Engineer: The target is an Actinoallomurus protein containing a histidine kinase/HSP90-like ATPase domain, and the binder is a 68-residue minibinder.

Target sequence: MPAAPESVTQARRFAEGVLAEVAELDADHVDDVVLVVSELITNAVREVARLNRAQDDGRPVHLGLAVRPRWTHISAVDTAPDLPRETGHGPLPTSGRGIPIIRHLAAMTWVERADEHKTVHVVVTRTGVELTPEERESLKP

Starting binder: RKRIEVELRPRADPDDSESIERLLDEARPLAEEILRRVLKSGDPDTEYFFMTVRGGLFLPFRVRLVEE

A model of the two together, with the target as the first chain:
Amino acid sequence: MPAAPESVTQARRFAEGVLAEVAELDADHVDDVVLVVSELITNAVREVARLNRAQDDGRPVHLGLAVRPRWTHISAVDTAPDLPRETGHGPLPTSGRGIPIIRHLAAMTWVERADEHKTVHVVVTRTGVELTPEERESLKP
Amino acid sequence: RKRIEVELRPRADPDDSESIERLLDEARPLAEEILRRVLKSGDPDTEYFFMTVRGGLFLPFRVRLVEE
Repeated sequence: MPAAPESVTQARRFAEGVLAEVAELDADHVDDVVLVVSELITNAVREVARLNRAQDDGRPVHLGLAVRPRWTHISAVDTAPDLPRETGHGPLPTSGRGIPIIRHLAAMTWVERADEHKTVHVVVTRTGVELTPEERESLKP
Repeated sequence: RKRIEVELRPRADPDDSESIERLLDEARPLAEEILRRVLKSGDPDTEYFFMTVRGGLFLPFRVRLVEE
């Protein structure tokens, strides 16, 4: 049973390892991605833990990273979303734990909801990069 | 024409293979779904790196789209 700190530590190490494998040396970008990952996984693990009952296997949390030349696309999936609502996509809330940090660092964010899970997407650009309008349009859900 | 490959990454902690297979089976469809959405906005040769966590079990893996 991981406490939230253990899972966050594993997620940070995972992100650092992935960026080291594929990255040119862009230390500021790595720091930004790792910070976003930390906040996203903290939120997801806390939400899953809050909703679990006497489950022996609990619901999983997933993190995905796609490292591109001009940005890194981060996806965090928790399987214990808020009460079911409409499926679809929408904006990241403007408040909540870690949300101001994520919004400060991100070039784009959005949330996708399904019946039993929620995916938060965050795009963090490389240092000095601004997304073009064409890039933003291609990234929209 | 194109297919999705999933490759487990090295893990720091040993665990029994049954628990790993269960978790991979649960995570694979989600990772594939997310990869398809990211490909909508990016290079189709993009590698996608995933980790999945449940309880004390940590499972890192890689997903990529491979041309046949």

Where do they meet?

Analyst: Along the edge and face of the target's beta sheet and a neighbouring helix. The binder's second strand pairs with the sheet edge at target Val61, Leu63 and Leu65, while its helix lies across the face. All structures and binding effects here are computed, not measured.

Engineer: Each round edits the current lead, initially the starting binder. What happens with Arg54 to Asn?

Analyst: Binder Arg54, on the second strand, lies along the target loop from Asp57 to Pro60. The variant is a poorer predicted binder. Asn54 reaches only target Pro60, so it is probably too short to cover the loop.

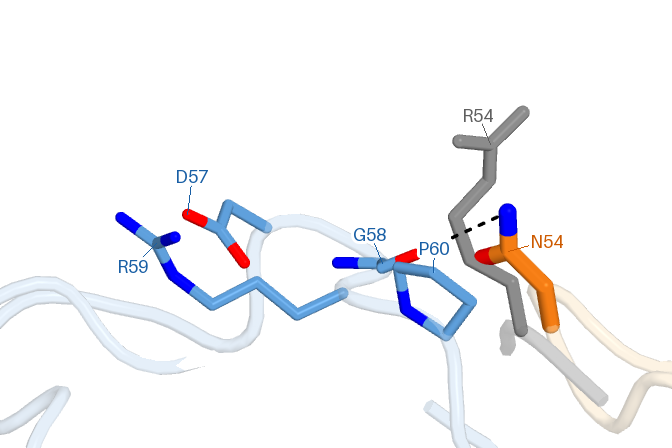
Binder Arg54 to Asn beside target Asp57 to Pro60, with the old side chain gray, the new one orange and target residues blue. Throughout, dashed lines are the polar contacts of just the one model drawn; the description keeps to bonds found in a majority of the models.

Engineer: And Arg54 to Phe, against the same loop?

Analyst: That is predicted to be very damaging, and the binder can no longer be placed reliably. A rigid, nonpolar ring seems a poor substitute for flexible, charged arginine beside this polar loop.

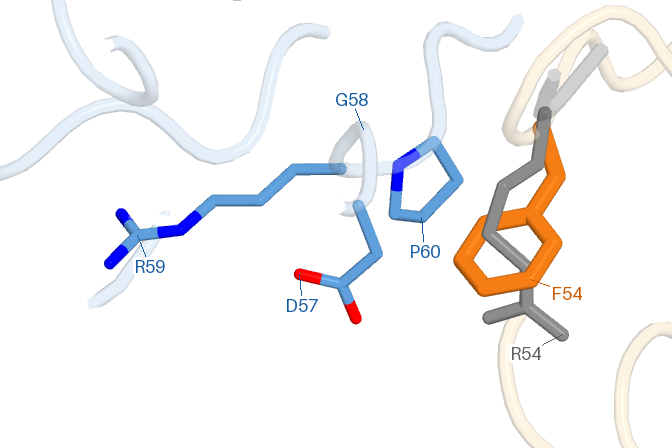
Binder Arg54 to Phe, with target Asp57, Gly58, Arg59 and Pro60.

Engineer: What about Ile34 to Tyr in the binder's helix?

Analyst: Ile34 grazes target Ser75, Val77, Thr119 and His121. The edit is expected to reduce affinity. Tyr34 hydrogen-bonds to target His73 and rests against Ser75 and His121, and binder Arg62 gains a salt bridge to target Glu21. These added contacts do not explain the decline.

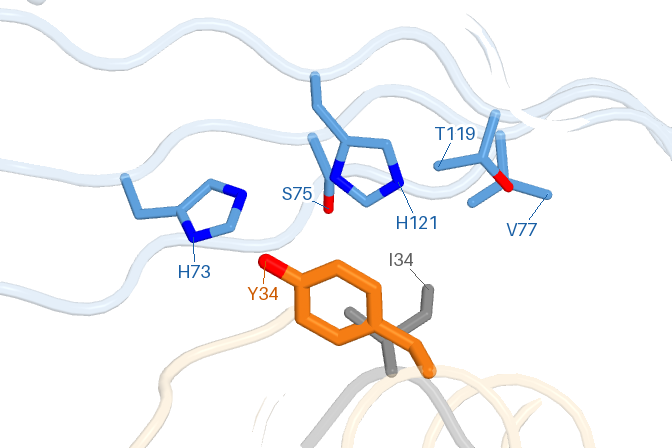
Binder Ile34 to Tyr among target His73, Ser75, Val77, Thr119 and His121.

Engineer: Suppose Gly42 to Asp, Tyr48 to Lys, Phe50 to Val and Met51 to Val come together.

Analyst: Gly42, in a loop, has no lasting contact. On the pairing strand, Tyr48 covers target Gly64 to Ala66 and hydrogen-bonds to Ser75, Phe50 meets target Leu63 and Gly64, and Met51 meets target Ala11, Phe14 and Leu63. The result is a far poorer predicted binder with no dependable placement. Lost packing along the strand is plausible, but no single edit can be blamed.

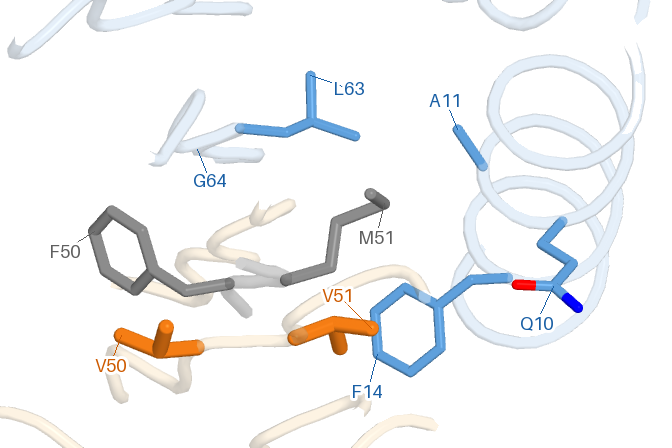
Binder Met51 to Val and Phe50 to Val, with target Ala11, Phe14, Leu63 and Gly64.

Engineer: How do Leu23 to Phe, Ala27 to Val, Ile34 to Leu and Phe50 to His fare?

Analyst: The three helix residues brush target Pro60, His62 and the sheet face, respectively, while Phe50 covers target Leu63 and Gly64. The set is predicted to be very harmful, leaving the binding geometry uncertain. A bulkier helix surface or a more polar ring at position 50 could be responsible.

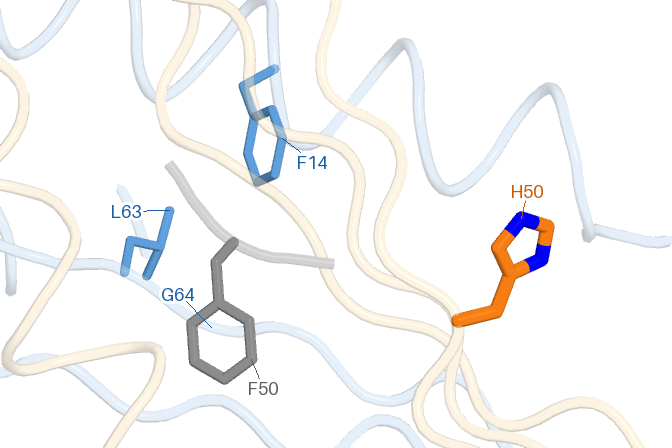
Binder Phe50 to His, overlaid on the earlier pose, with target Phe14, Leu63 and Gly64.

Engineer: What about Glu26 to Gln, Glu33 to Arg, Asp43 to Glu and Gly56 to Leu?

Analyst: In the helix, Glu26 and Glu33 skim target Pro60 and His117, respectively. In the loops, Asp43 forms a salt bridge with target Arg68, and Gly56 has no stable partner. The combination is expected to reduce affinity. Arg33 pairs with target Asp115, Leu56 reaches target Ala3 and binder Arg62 pairs with target Glu21, but Glu43 loses the bridge. The contacts single out no cause.

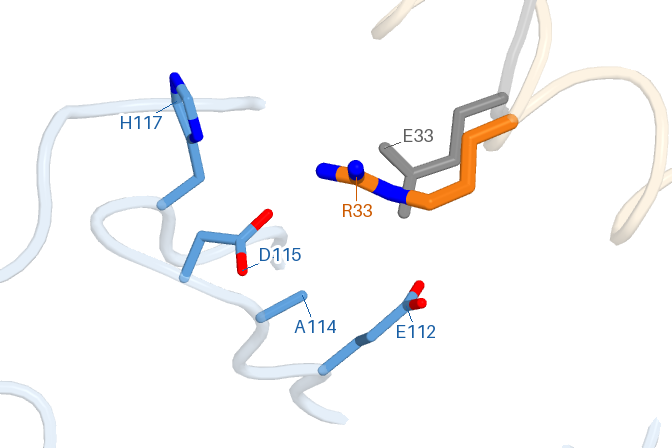
Binder Glu33 to Arg near target Glu112, Asp115 and His117.

Engineer: And Glu26 to Lys, Ile34 to Val, Ser41 to Ile and Phe50 to Tyr?

Analyst: Glu26 and Ile34 make glancing contacts, Ser41 in the helix rests on target Leu139, and Phe50 sits on the edge strand. This is a poorer predicted binder. It shifts, the edited helix positions disengage, and Tyr50 touches only lightly. Helix packing against target His73, Glu112 and His117 also goes, suggesting that the edits together unseat the helix.

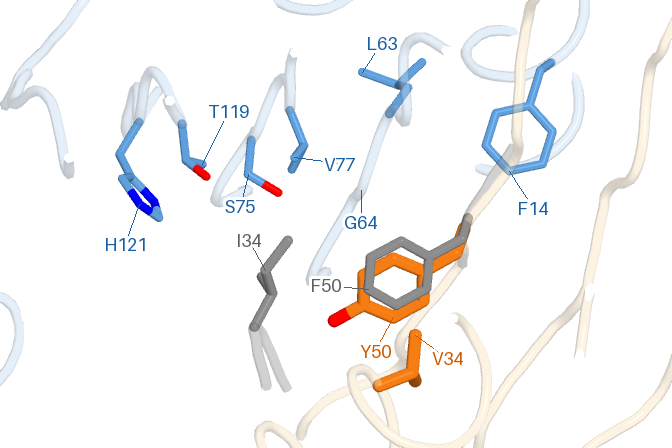
Binder Phe50 to Tyr and Ile34 to Val, with target Phe14, Leu63, Gly64, Ser75 and Thr119.

Engineer: What comes of Arg9 to His, Glu47 to Ile, Tyr48 to Gln and Met51 to Arg?

Analyst: Among the loop residues, Arg9 forms a salt bridge with target Glu21, and Glu47 brushes target Leu65 and Ala66. Tyr48 covers the edge strand, and Met51 sits between that strand and the target helix. The set is predicted to be severely damaging, and no reliable complex emerges. Putting arginine among nonpolar residues is one possible cause, though the other edits may contribute.

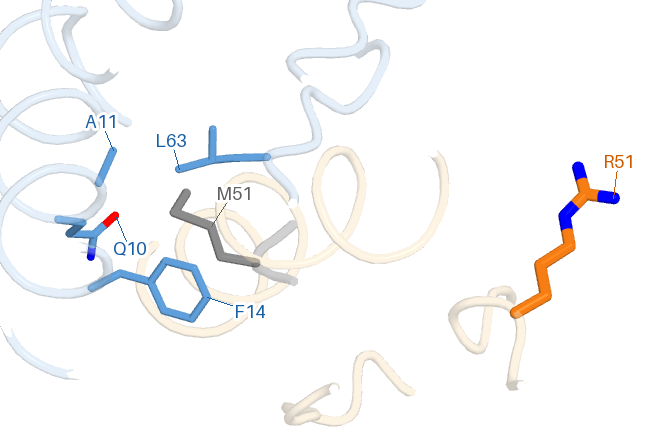
Binder Met51 to Arg, overlaid on the earlier pose, with target Ala11, Phe14 and Leu63.

Engineer: What does Arg54 to Asp do?

Analyst: The current lead is still the starting binder, with Arg54 along target Asp57 to Pro60. The edit is expected to reduce affinity sharply, with no trustworthy placement. Aspartate is short and may also be repelled by target Asp57, which would explain why it fares worse than neutral asparagine.

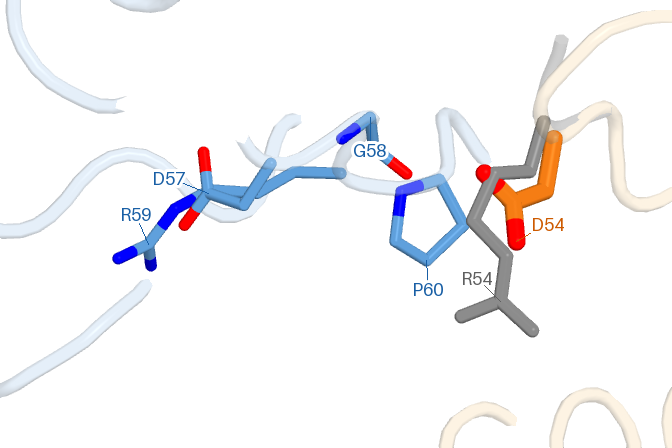
Binder Arg54 to Asp beside target Asp57 to Pro60.

Engineer: And Thr52 to Ser?

Analyst: Thr52, on the pairing strand, both presses against target His62 and hydrogen-bonds to it. The edit is predicted to be advantageous, and this variant becomes the current lead. Ser52 keeps the hydrogen bond without the packing. Perhaps the hydroxyl is what matters, and removing the methyl lets the strands settle together.

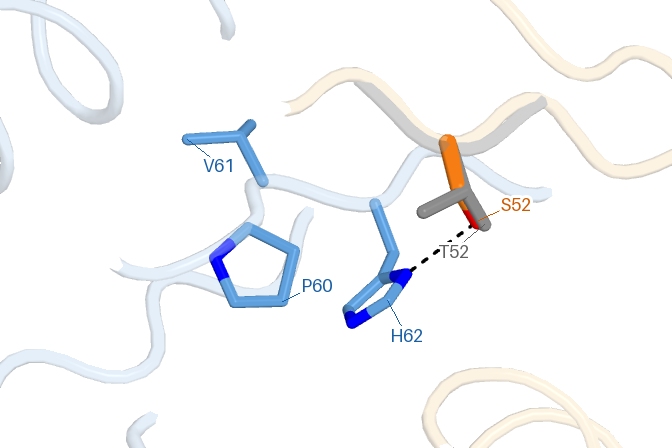
Binder Thr52 to Ser, with target Pro60, Val61 and His62.

Engineer: What about reversing a charge with Asp43 to Arg?

Analyst: Asp43 lies against target Arg68 in a salt bridge. The reversal is predicted to be tolerated, with essentially no change, and is not carried forward. Arg43 sits near the like charge of Arg68, so this loop pairing probably contributes little.

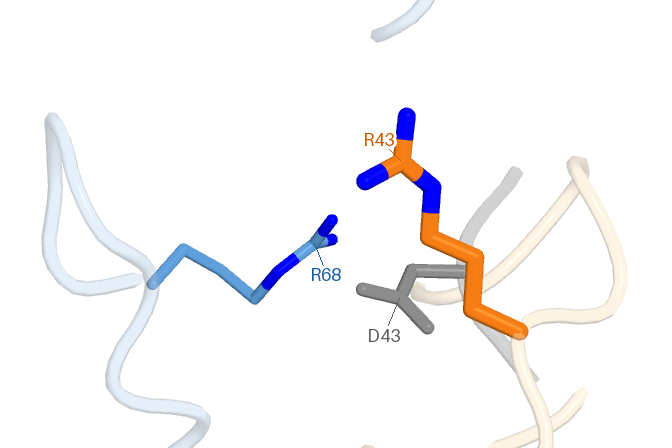
Binder Asp43 to Arg beside target Arg68.

Engineer: How does Met51 to Leu fare?

Analyst: Met51 nestles against target Ala11, Phe14 and Leu63. The variant is a better predicted binder and becomes the current lead. Leu51 keeps Ala11, Phe14 and the backbone hydrogen bond to Leu63, though not the packing there. Binder Phe58 gains target Glu6 and Ser7, while binder Val53 loses its packing against target Val61. The less flexible leucine may fit the target helix better.

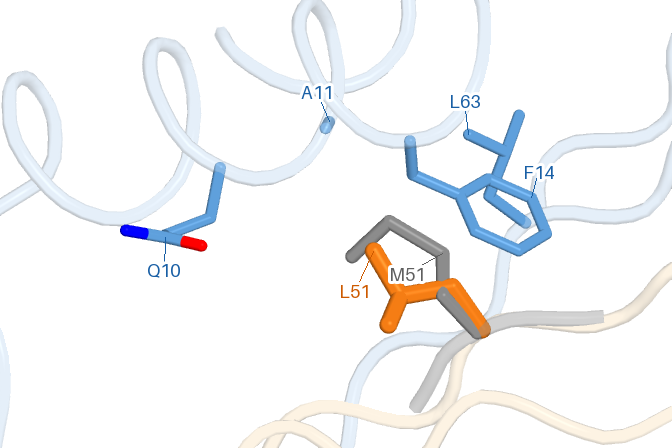
Binder Met51 to Leu among target Gln10, Ala11, Phe14 and Leu63.

Engineer: Suppose Ile34 to Leu, Tyr48 to Lys, Phe49 to Tyr and Gly56 to Ser are combined.

Analyst: Ile34 skims the sheet face, Tyr48 covers its edge, and Gly56 has no regular contact. Phe49, on the pairing strand, meets target Phe14 and Val18 and shares backbone hydrogen bonding with Leu65. The set is predicted to be very harmful, with no clear binding arrangement. A hydroxyl in the nonpolar surroundings of position 49 might be costly, but that edit is not isolated.

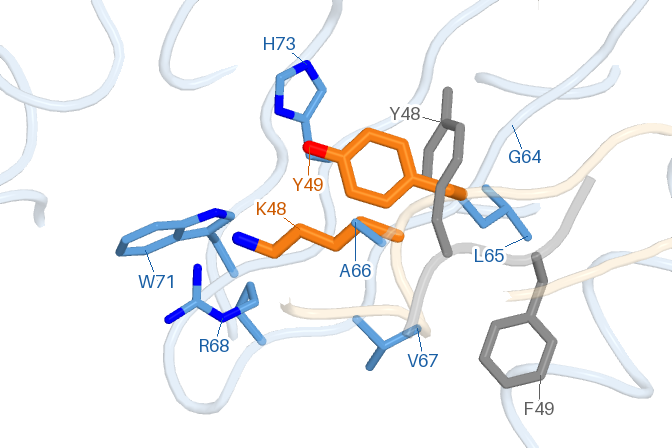
Binder Phe49 to Tyr and Tyr48 to Lys, overlaid on the earlier pose, with target Gly64 to Arg68, Trp71 and His73.

Engineer: What about Ile4 to Leu, Arg37 to Ser, Tyr48 to Ser and Phe58 to Tyr?

Analyst: Ile4, on the first strand, has no steady partner, and Arg37 in the helix forms a salt bridge with target Glu112. Tyr48 contacts target Gly64 to Ala66 and Ser75, and Phe58, on the third strand, meets target Glu6, Ser7 and Gln10. Together the edits are expected to enhance affinity, and all enter the current lead. Both serines touch lightly, and Tyr58 keeps Ser7 and Gln10. Binder Ile34 gains target Thr119 and binder Val38 gains target Ala66, while binder Phe50 loses target His62 and Leu63. Smaller side chains may let the helix sit closer, although the credit belongs to the set.

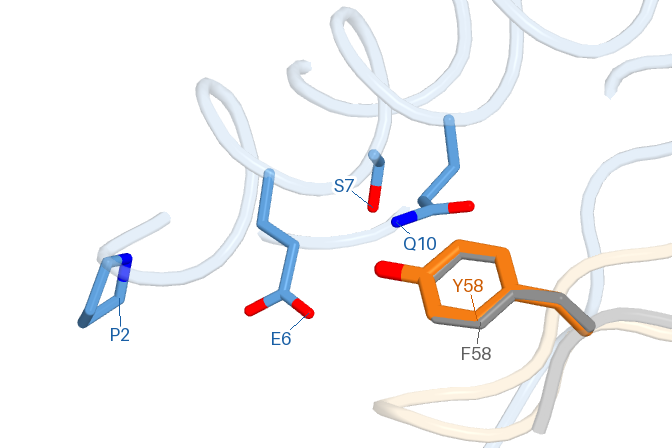
Binder Phe58 to Tyr near target Pro2, Glu6, Ser7 and Gln10.

Engineer: And Phe50 to Val alone?

Analyst: Phe50 now rests on target Gly64. The variant is a far poorer predicted binder and cannot be positioned with confidence. Glycine has no side chain, so it probably leaves a hollow that a phenyl ring fills and valine cannot.

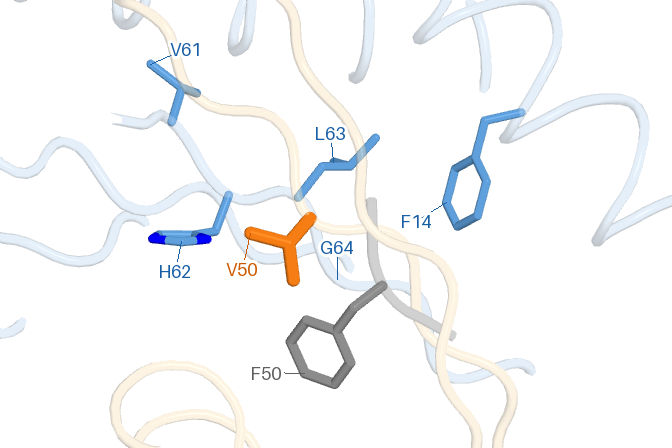
Binder Phe50 to Val, overlaid on the earlier pose, with target Phe14 and Val61 to Gly64.

Engineer: What does Glu47 to Val do?

Analyst: Glu47, just before the pairing strand, only grazes target Leu65 and Ala66. The edit is expected to reduce affinity greatly. Val47 makes a backbone hydrogen bond with target Val67, so the contacts leave this loss unexplained.

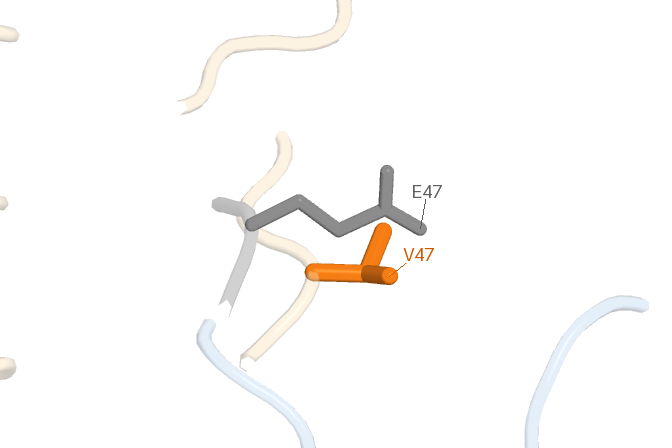
Binder Glu47 to Val, with no target residue near enough to draw.

Engineer: How about Val38 to Gln?

Analyst: Val38, in the helix, sits against target Ala66 and His73. The edit is predicted to be harmless but no improvement, so the current lead stays. Gln38 keeps both contacts and hydrogen-bonds to target Ser75. Binder Ile34, Lys40 and Glu47 gain contacts with target Val77, Leu139 and Arg68, respectively. The cost of burying a polar amide may offset these gains.

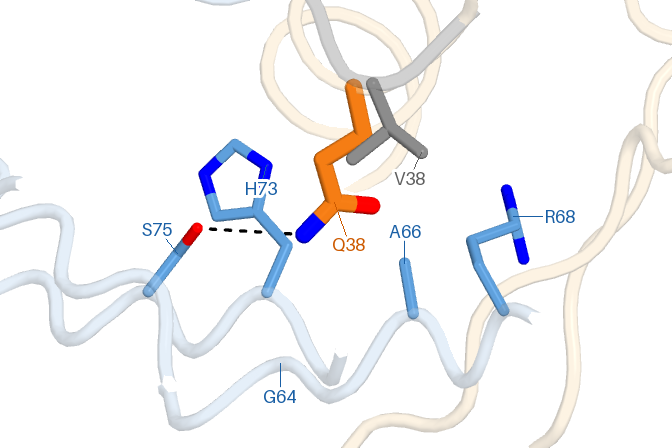
Binder Val38 to Gln, with target Ala66, Arg68, His73 and Ser75.

Engineer: Which design comes out best overall?

Analyst: The one carrying Ile4 to Leu, Arg37 to Ser, Tyr48 to Ser, Met51 to Leu, Thr52 to Ser and Phe58 to Tyr. It is a far better predicted binder than the start, with a confidently modelled interface.

Its sequence: RKRLEVELRPRADPDDSESIERLLDEARPLAEEILRSVLKSGDPDTESFFLSVRGGLYLPFRVRLVEE

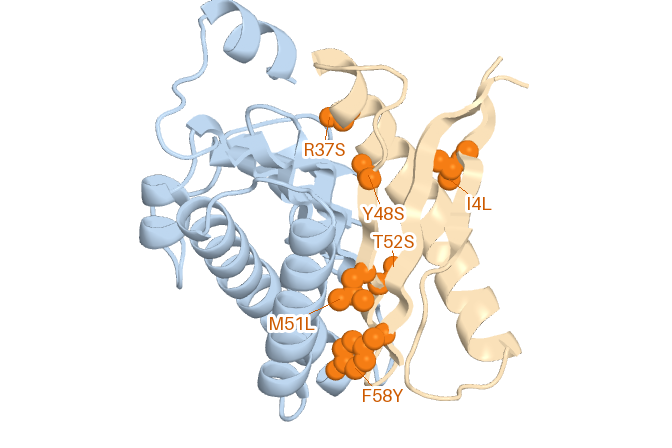
The whole final complex, with the target pale blue, the binder pale orange and side chains that differ from the start as orange spheres.

Engineer: So what does this target want from a binder?

Analyst: The predictions favor a strand paired with target Val61, Leu63 and Leu65. It carries nonpolar Phe49 and Leu51 against the target helix around Phe14, Phe50 over target Gly64, a small hydroxyl at position 52 for target His62, and long, positive Arg54 along the target loop. Binder Leu30, Ile34 and Val38 cover the sheet face, with glutamine also accepted at 38. Serines at 37 and 48 and tyrosine at 58 are favored only as part of a group.

The predictions argue against valine at binder positions 47 or 50, tyrosine at 34, and asparagine, aspartate or phenylalanine at 54. They also caution against counting on added salt bridges or hydrogen bonds, since several variants gain these without any rise in predicted affinity.